User: The target is an M67 family metallopeptidase from a Pseudomonadota bacterium, and the site mixes oily and aromatic side chains with charged ones. How does a minibinder cover the first kind without stranding the second?

Target sequence: MISINSKQMEAIFNHGKEGYPHEVCGIILGACSGHTKKAVEIRKAGNLNTDRAHDRYEMDPKDLLAAEREAKEMGIEVVGFYHTHPDHPAAPSEFDRQRAWPMYSYLIISVREGEDVSVRSWQLNDETEKFEEEKILGESE

Starting binder: MKLTDEQLEFLSDLRRKHYETGLRRLKKFAEKNGYSDALAERAVRLVARGEKRFPEEVEELVELFFRKIMDDLTSF

Folding the sequences together gives this model.
Amino acid sequence: MISINSKQMEAIFNHGKEGYPHEVCGIILGACSGHTKKAVEIRKAGNLNTDRAHDRYEMDPKDLLAAEREAKEMGIEVVGFYHTHPDHPAAPSEFDRQRAWPMYSYLIISVREGEDVSVRSWQLNDETEKFEEEKILGESE
Amino acid sequence: MKLTDEQLEFLSDLRRKHYETGLRRLKKFAEKNGYSDALAERAVRLVARGEKRFPEEVEELVELFFRKIMDDLTSF
């Protein structure tokens, strides 16, 4: 399960709305204890295609490496990622599944018509090679 | 193309924090890409020890694997 407070969640939702109708993504820094993660910082990531983001969003690998370095300096780690699905459900695609790593939480945000947001979190089971939905804590405090 | 110091540190940290997953994924990647069992086992052992320098043929495998990790984590 992953704990995300309301300020962090609002930042993620706003990022998704601002990017609509294009996909956006970001990096979640936090702490891990067993099966429980706690988000500490959110890092928005840029799309390498600065002209327009019409096919696929590509995070600059330097953003990921910088986030890892920042996490180490803070005594935390990269615990997951988020990306948006404009006008599609908050569920992983086959593309998402094929590229997933089991140690990370994958937040997927549905942004319908630029305003209607919902979020689900997913974690790959490396043995079955299937995503399993992960509980998000934070709306209940 | 040689791995940068930052890329090597990232791989080392991944190995340390997620040892079993990382090694399993490296072995599977090597098999899928036609590397011999012997070369894959050498790569797994060297990465598991935290080696930063590799024989040339092992270095190629490790470099391709790092590129796959980065691509997996940065494409959506």
């Amino acid at each position: 399960m992953i704990s995300i407070n309301s300020k962090q969640m609002e930042a993620i939702f706003n990022h998704g709305k601002e990017g609509y109708p294009h996909e956006v993504c970001g990096i979640i820094l936090g702490a891990c204890s067993g099966h429980t993660k706690k988000a500490v910082e959110i890092r928005k990531a840029g799309n390498l295609n600065t002209d327009r983001a019409h096919d696929r969003y590509e995070m600059d690998p330097k953003d990921l490496l910088a986030a890892e370095r920042e996490a180490k300096e803070m005594g935390i780690e990269v615990v997951g990622f988020y990306h948006t699905h404009p006008d599609h459900p908050a569920a992983p695609s086959e593309f998402d599944r094929q590229r997933a790593w089991p140690m990370y939480s994958y937040l997927i945000i549905s942004v319908r018509e630029g305003e209607d947001v919902s979020v689900r979190s997913w974690q790959l089971n490396d043995e079955t090679e299937k995503f399993e939905e992960e509980k998000i804590l934070g709306e209940s405090e | 193309m040689k791995l940068t110091d930052e890329q090597l540190e990232f791989l080392s940290d991944l190995r340390r924090k997620h040892y079993e997953t990382g090694l399993r994924r490296l072995k599977k990647f090597a098999e899928k890409n036609g590397y011999s069992d012997a070369l894959a086992e050498r790569a797994v052992r060297l990465v598991a020890r935290g080696e930063k320098r590799f024989p040339e043929e092992v270095e190629e495998l490790v470099e391709l694997f790092f590129r796959k990790i980065m691509d997996d984590l940065t494409s959506f």

Reply: The starting design lays its fourth helix against target L64, F81 and W101, while its first two helices form salt bridges with target R69, K72, D126 and E129. All structures and binding effects here are computational predictions, with no experimental measurements behind them. Each mutant is compared with the incumbent, the best binder so far.

User: Binder T21, in helix 2, touches target W101, P102 and M103. Does T21->V hurt binding?

Reply: No, predicted binding is essentially unchanged, so T21 stays. Valine keeps target W101 and P102 but loses M103. The side chains have similar shapes, and the hydroxyl seems dispensable.

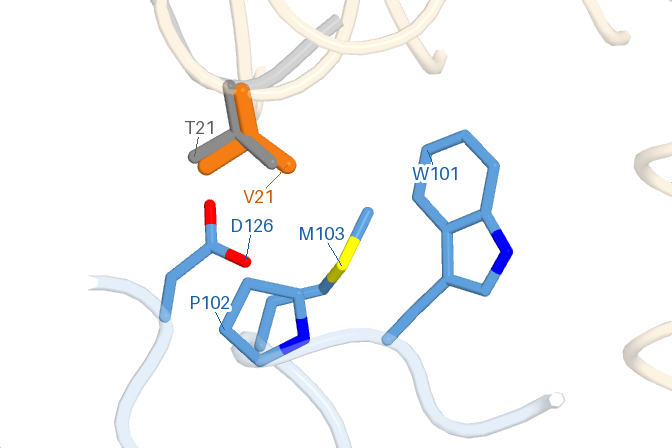
T21->V beside target W101, P102, M103 and D126, with the old side chain in gray, the new one in orange and target residues in blue. Each close-up shows one of several predicted models, with close polar atoms joined by dashes; the description keeps to bonds found in a majority of the models.

User: Binder E6, in helix 1, rests against target L65 and forms a salt bridge with R69. Which way does E6->L move binding?

Reply: Neither way in the prediction, and E6 stays. Leucine retains target L65 and gives up the salt bridge, which may be worth little or be offset by oilier contact.

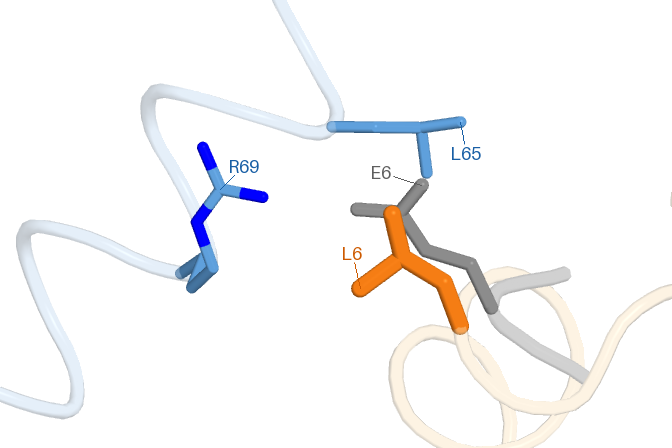
E6->L with target L65 and R69.

User: Binder L73, in helix 4, sits among target L64, F81, W101 and Y104. Is binding preserved with L73->W?

Reply: No, it is predicted to fall, so L73 stays. Tryptophan keeps the other contacts but loses target F81. Binder H18 gains target W101 and Y104, while binder F65 leaves W101. The large ring probably fits the pocket poorly and shifts its neighbors.

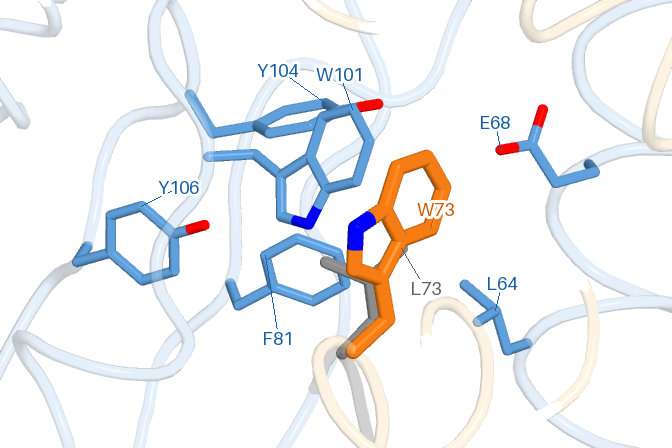
L73->W with target L64, E68, F81, W101, Y104 and Y106.

User: Binder S75, in the terminal loop, touches target F95 and R99. Give a verdict on S75->A: tighter, looser or the same?

Reply: The same, as modelled, and serine is kept. Alanine touches both target residues too, suggesting that the hydroxyl adds little.

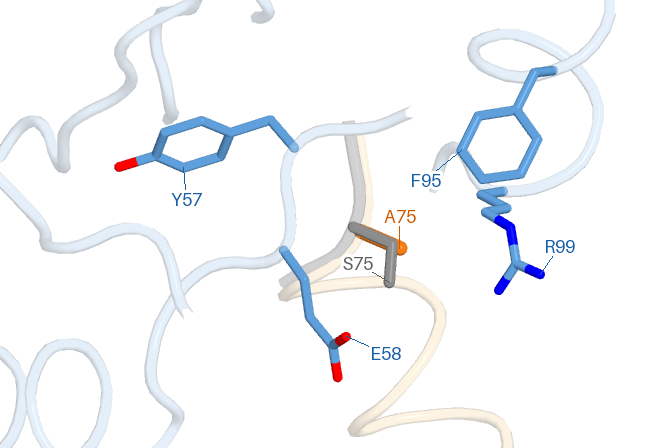
S75->A with target Y57, E58, F95 and R99.

User: Binder R25, in helix 2, lies against target W101, hydrogen-bonds to the A100 backbone and forms a salt bridge with D126. Does R25->W weaken the interaction?

Reply: No, it is predicted to tighten, and this mutant becomes the incumbent. Tryptophan contacts target W101, P102 and L124 and hydrogen-bonds to D126. Binder L14 and K17 also reach target M103 and E77, respectively. The indole plausibly covers more nonpolar surface while still offering the aspartate a donor.

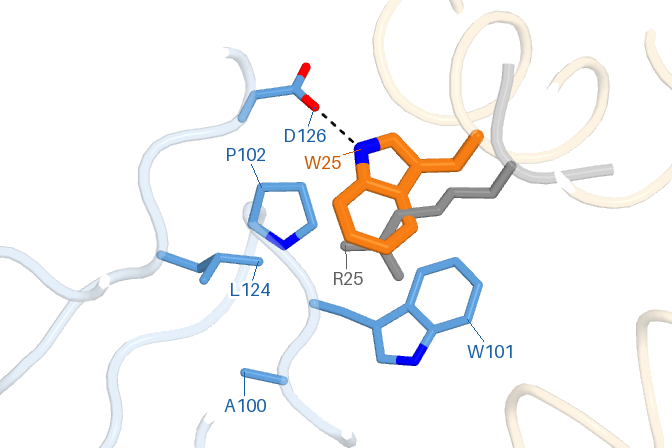
R25->W with target A100, W101, P102, L124 and D126.

User: Binder M70, in helix 4, nestles against target P61, L64 and L65. Is M70->E worth synthesizing for tighter binding?

Reply: No, it is predicted to bind far worse, so M70 stays. The mutant has no reliably modelled placement, leaving its contacts unknown. A carboxylate on this oily patch would probably shed water without gaining a partner.

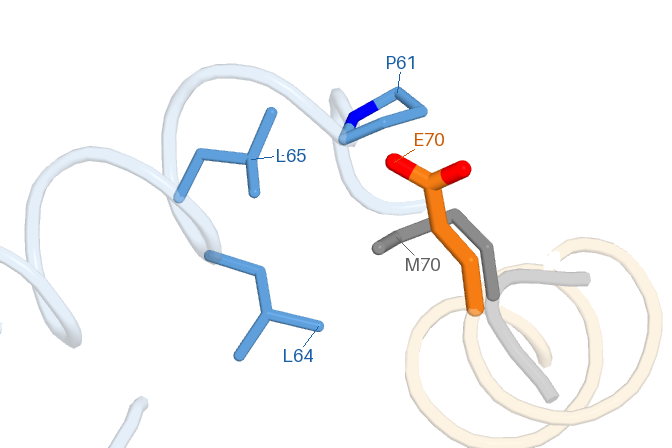
M70->E with target P61, L64 and L65.

User: In the incumbent, binder E6 still pairs with target R69. Does E6->F hurt binding?

Reply: Yes, predicted binding drops sharply, and E6 stays. Phenylalanine meets target L65 and E68, while binder F10 loses L65 and binder D13 loses its salt bridge to K72. Leucine also gave up R69 at no apparent cost in the earlier background, so the likelier problem is a bulky ring displacing helix 1.

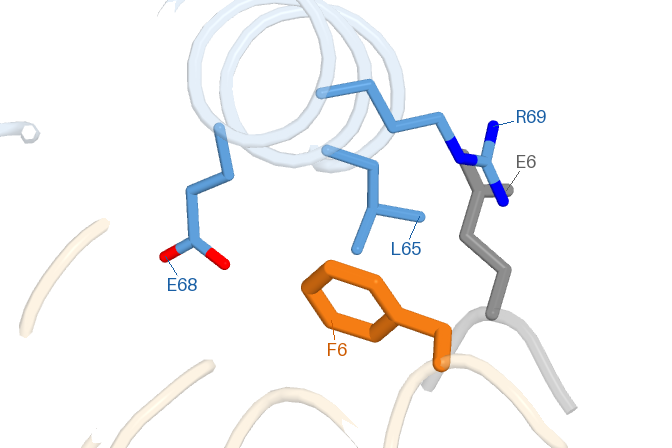
E6->F with target L65, E68 and R69.

User: Binder G22, in helix 2, has no lasting contact with the target. Which way does G22->M move binding?

Reply: No shift is predicted, so glycine stays. Methionine reaches target W101, but binder L14 loses target M103, and the two changes may cancel.

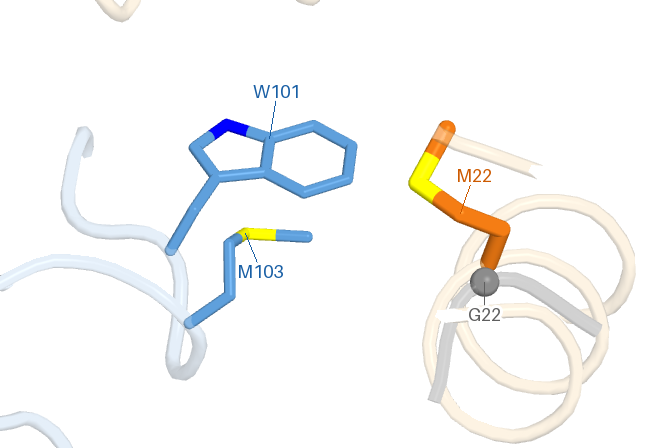
G22->M with target W101 and M103.

User: Binder R15, in helix 1, also makes no consistent target contact. Is binding preserved with R15->A?

Reply: Preserved and improved, in the prediction. The new incumbent carries A15 and W25. Alanine does not reach the target either, though binder D13 gains contact with target E68 and binder T74 loses target P61. These shifts do not explain the gain; an indirect effect on the binder's helices is possible.

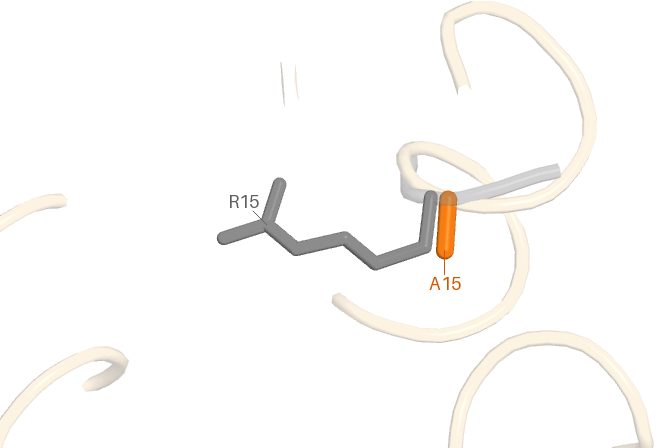
R15->A, with no target residue close enough to draw.

User: Back at binder S75, against target F95 and R99, is S75->N tighter, looser or the same?

Reply: The same by prediction, so it is not adopted. Asparagine keeps both contacts, and binder T74 regains target P61. The position seems to have room for a small amide.

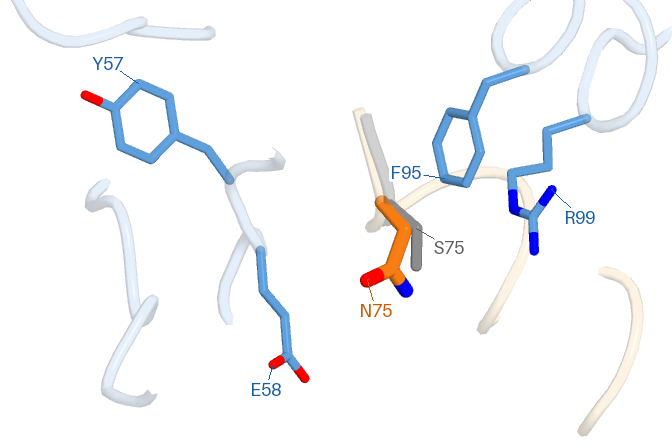
S75->N with target Y57, E58, F95 and R99.

User: Binder D13, in helix 1, touches target E68, bringing like charges together. Does D13->S weaken the interaction?

Reply: No, the computed interaction is essentially unaffected, and D13 stays. Serine hydrogen-bonds to target E68, and binder T74 touches target P61. Removing repulsion sounds helpful, but water may already screen these charges.

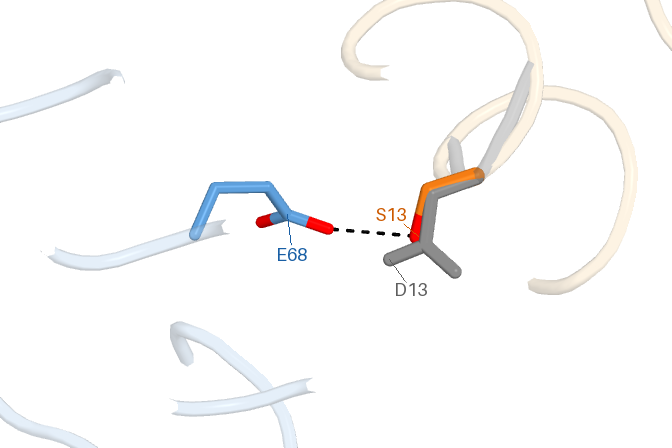
D13->S with target E68.

User: Binder L73 still sits among target L64, F81, W101 and Y104. Is L73->A worth synthesizing for tighter binding?

Reply: No, far weaker binding is predicted, and leucine stays. Alanine only grazes target M59, L64 and F81. Binder F66 and T74 gain contacts, while binder E6 and D13 lose some. Alanine probably leaves a cavity; taken with tryptophan, this suggests a pocket suited to a medium-sized hydrophobic side chain.

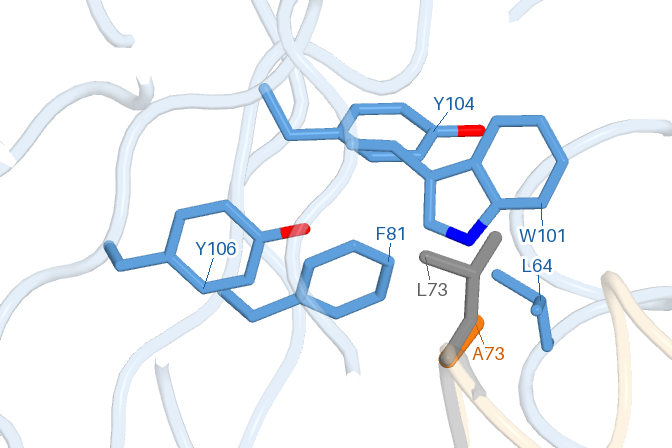
L73->A with target L64, F81, W101, Y104 and Y106.

User: Binder K68, in helix 4, just brushes target W101. Does K68->M hurt binding?

Reply: Yes, according to the prediction, so K68 stays. Methionine makes fuller contact with target W101, but binder E6 and D13 lose contact with target L65 and E68, and binder H18 loses its hydrogen bond to target E77. The cause is unclear, though lysine's charge may matter.

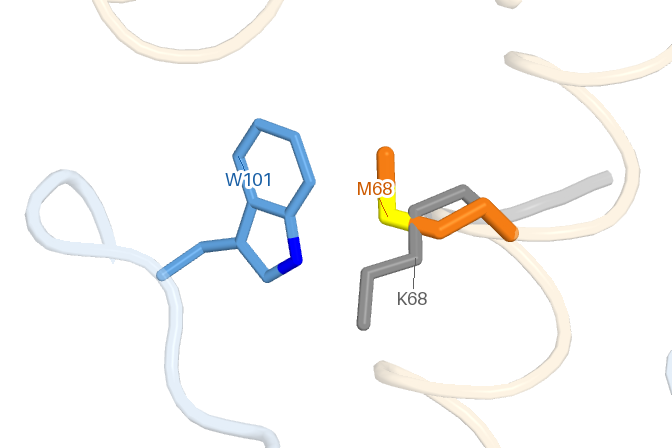
K68->M with target W101.

User: Binder W25 touches target W101, P102 and L124 and hydrogen-bonds to D126. Which way does the reversal W25->R move binding?

Reply: No clear change is predicted, so W25 stays. Arginine recovers its bonds to the target's A100 backbone and D126 and still touches W101. Binder K17 and T21 gain contacts, while the same E6, D13 and H18 contacts vanish as with K68->M, so those losses alone seem not to be decisive. Tryptophan's earlier advantage may depend on position 15, or be less secure than it looked.

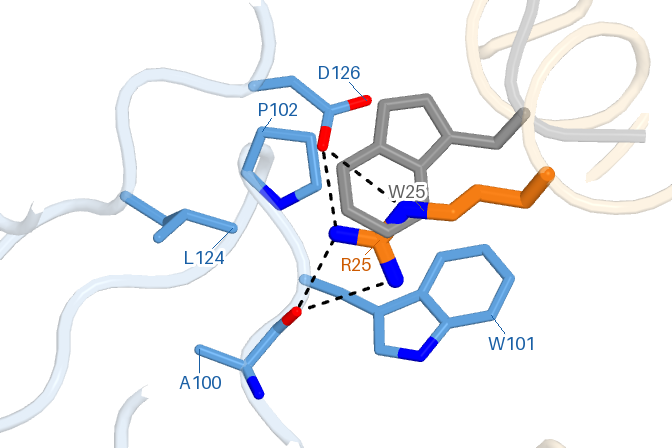
W25->R with target A100, W101, P102, L124 and D126.

User: Binder S75 remains against target F95 and R99. Is binding preserved with S75->Q?

Reply: Yes, essentially preserved in the model, and serine stays. Glutamine keeps target F95 but loses R99, while binder T74 gains target P61. With alanine and asparagine also neutral, this side chain appears to matter little.

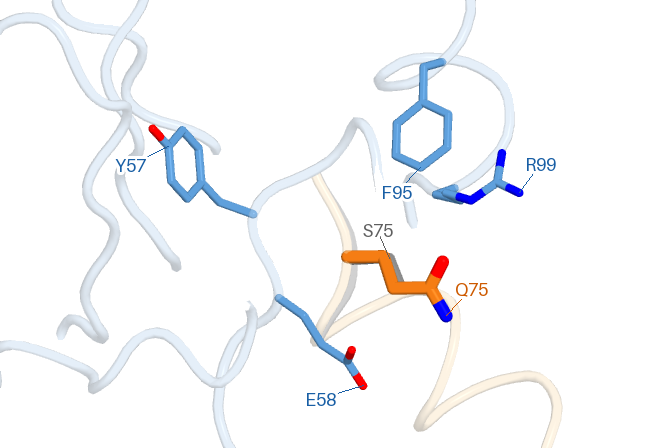
S75->Q with target Y57, E58, F95 and R99.

User: Binder E63, in helix 4, has no regular target partner. What is the verdict on E63->D?

Reply: Predicted binding is the same, and E63 stays. Aspartate has no partner either, though binder D13 loses contact with target E68. Shortening a side chain off the interface while keeping its charge probably disturbs little.

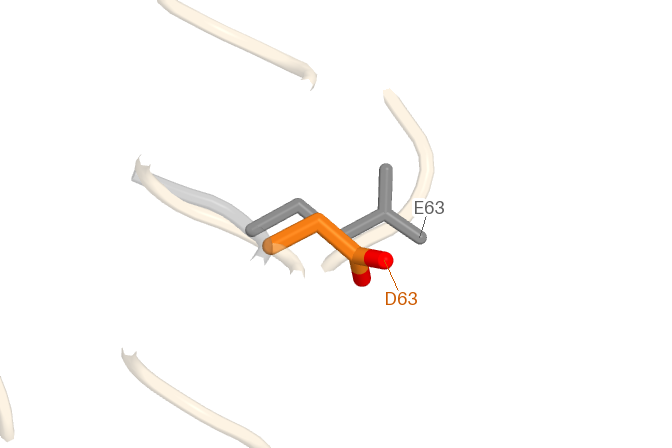
E63->D, with no target residue near enough to draw.

User: Binder Q7, in helix 1, only skims target L65. Does Q7->M weaken the interaction?

Reply: No, it is predicted to be essentially unaffected, so Q7 stays. Methionine also just skims target L65, probably too lightly for its oilier character to count.

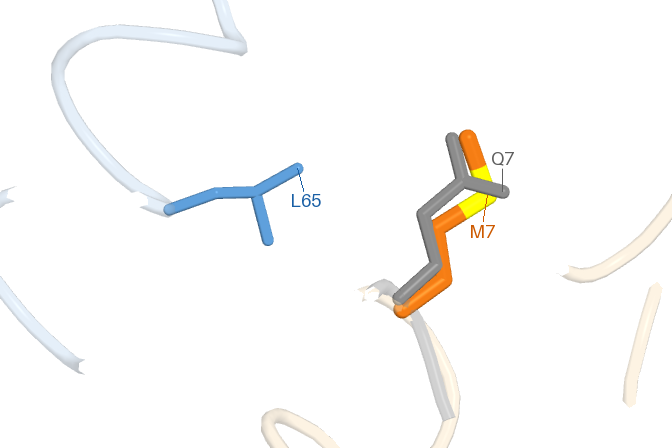
Q7->M with target L65.

User: Binder T74, at the end of helix 4, touches target M59, and their backbones share a hydrogen bond. Is T74->A worth synthesizing for tighter binding?

Reply: No, it is predicted to bind worse, and T74 stays. Alanine keeps both interactions with target M59, while binder E6 and D13 lose contact with target L65 and E68. The contacts do not settle why, but threonine may fill the space better or steady the helix end.

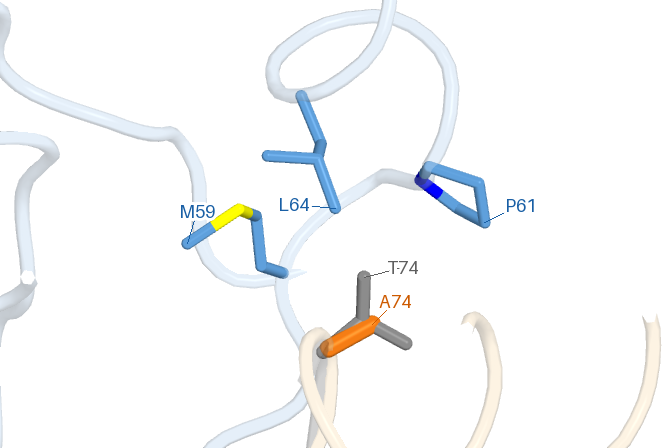
T74->A with target M59, P61 and L64.

User: Which design comes out best overall?

Reply: The one carrying R25->W and R15->A. It is predicted to bind far better than the start, with a confidently modelled interface.

Final binder: MKLTDEQLEFLSDLARKHYETGLRWLKKFAEKNGYSDALAERAVRLVARGEKRFPEEVEELVELFFRKIMDDLTSF

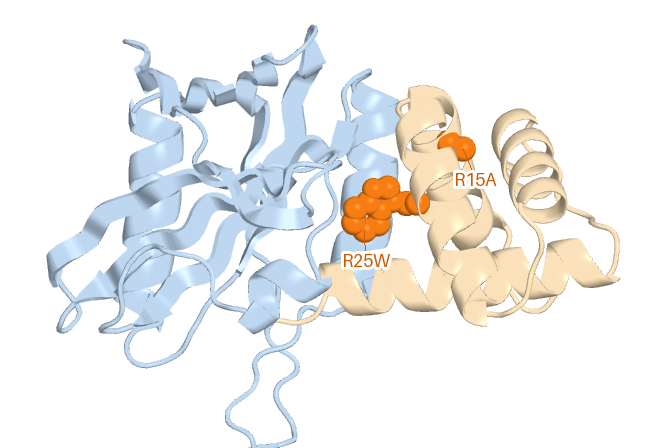
The final complex, with the target in pale blue, the binder in pale orange and side chains that differ from the start as orange spheres.

User: So what does this target want from a binder?

Reply: The predictions favor a well-fitted hydrophobic core on helix 4: methionine at binder 70 against target P61, L64 and L65, leucine at 73 among target L64, F81, W101 and Y104, and threonine at 74 beside target M59. Binder F65, I69 and D72 also contact target W101, D71 pairs with target R99, and F76 meets target C25, Y57, M59 and H83, though no substitution tests these.

At binder 25 they favor a large side chain that can lie against target W101 and donate a hydrogen bond to D126. Tryptophan is retained, but arginine does about as well once A15 is present. They also favor alanine over arginine at 15 and lysine over methionine at 68, for uncertain reasons. Binder 7, 13, 21, 22, 63 and 75 tolerate the substitutions tried.

The predictions argue against a negative charge at binder 70, a much larger or smaller residue at 73, trimming 74 to alanine, and a bulky ring at 6. An added contact does not by itself mean tighter predicted binding.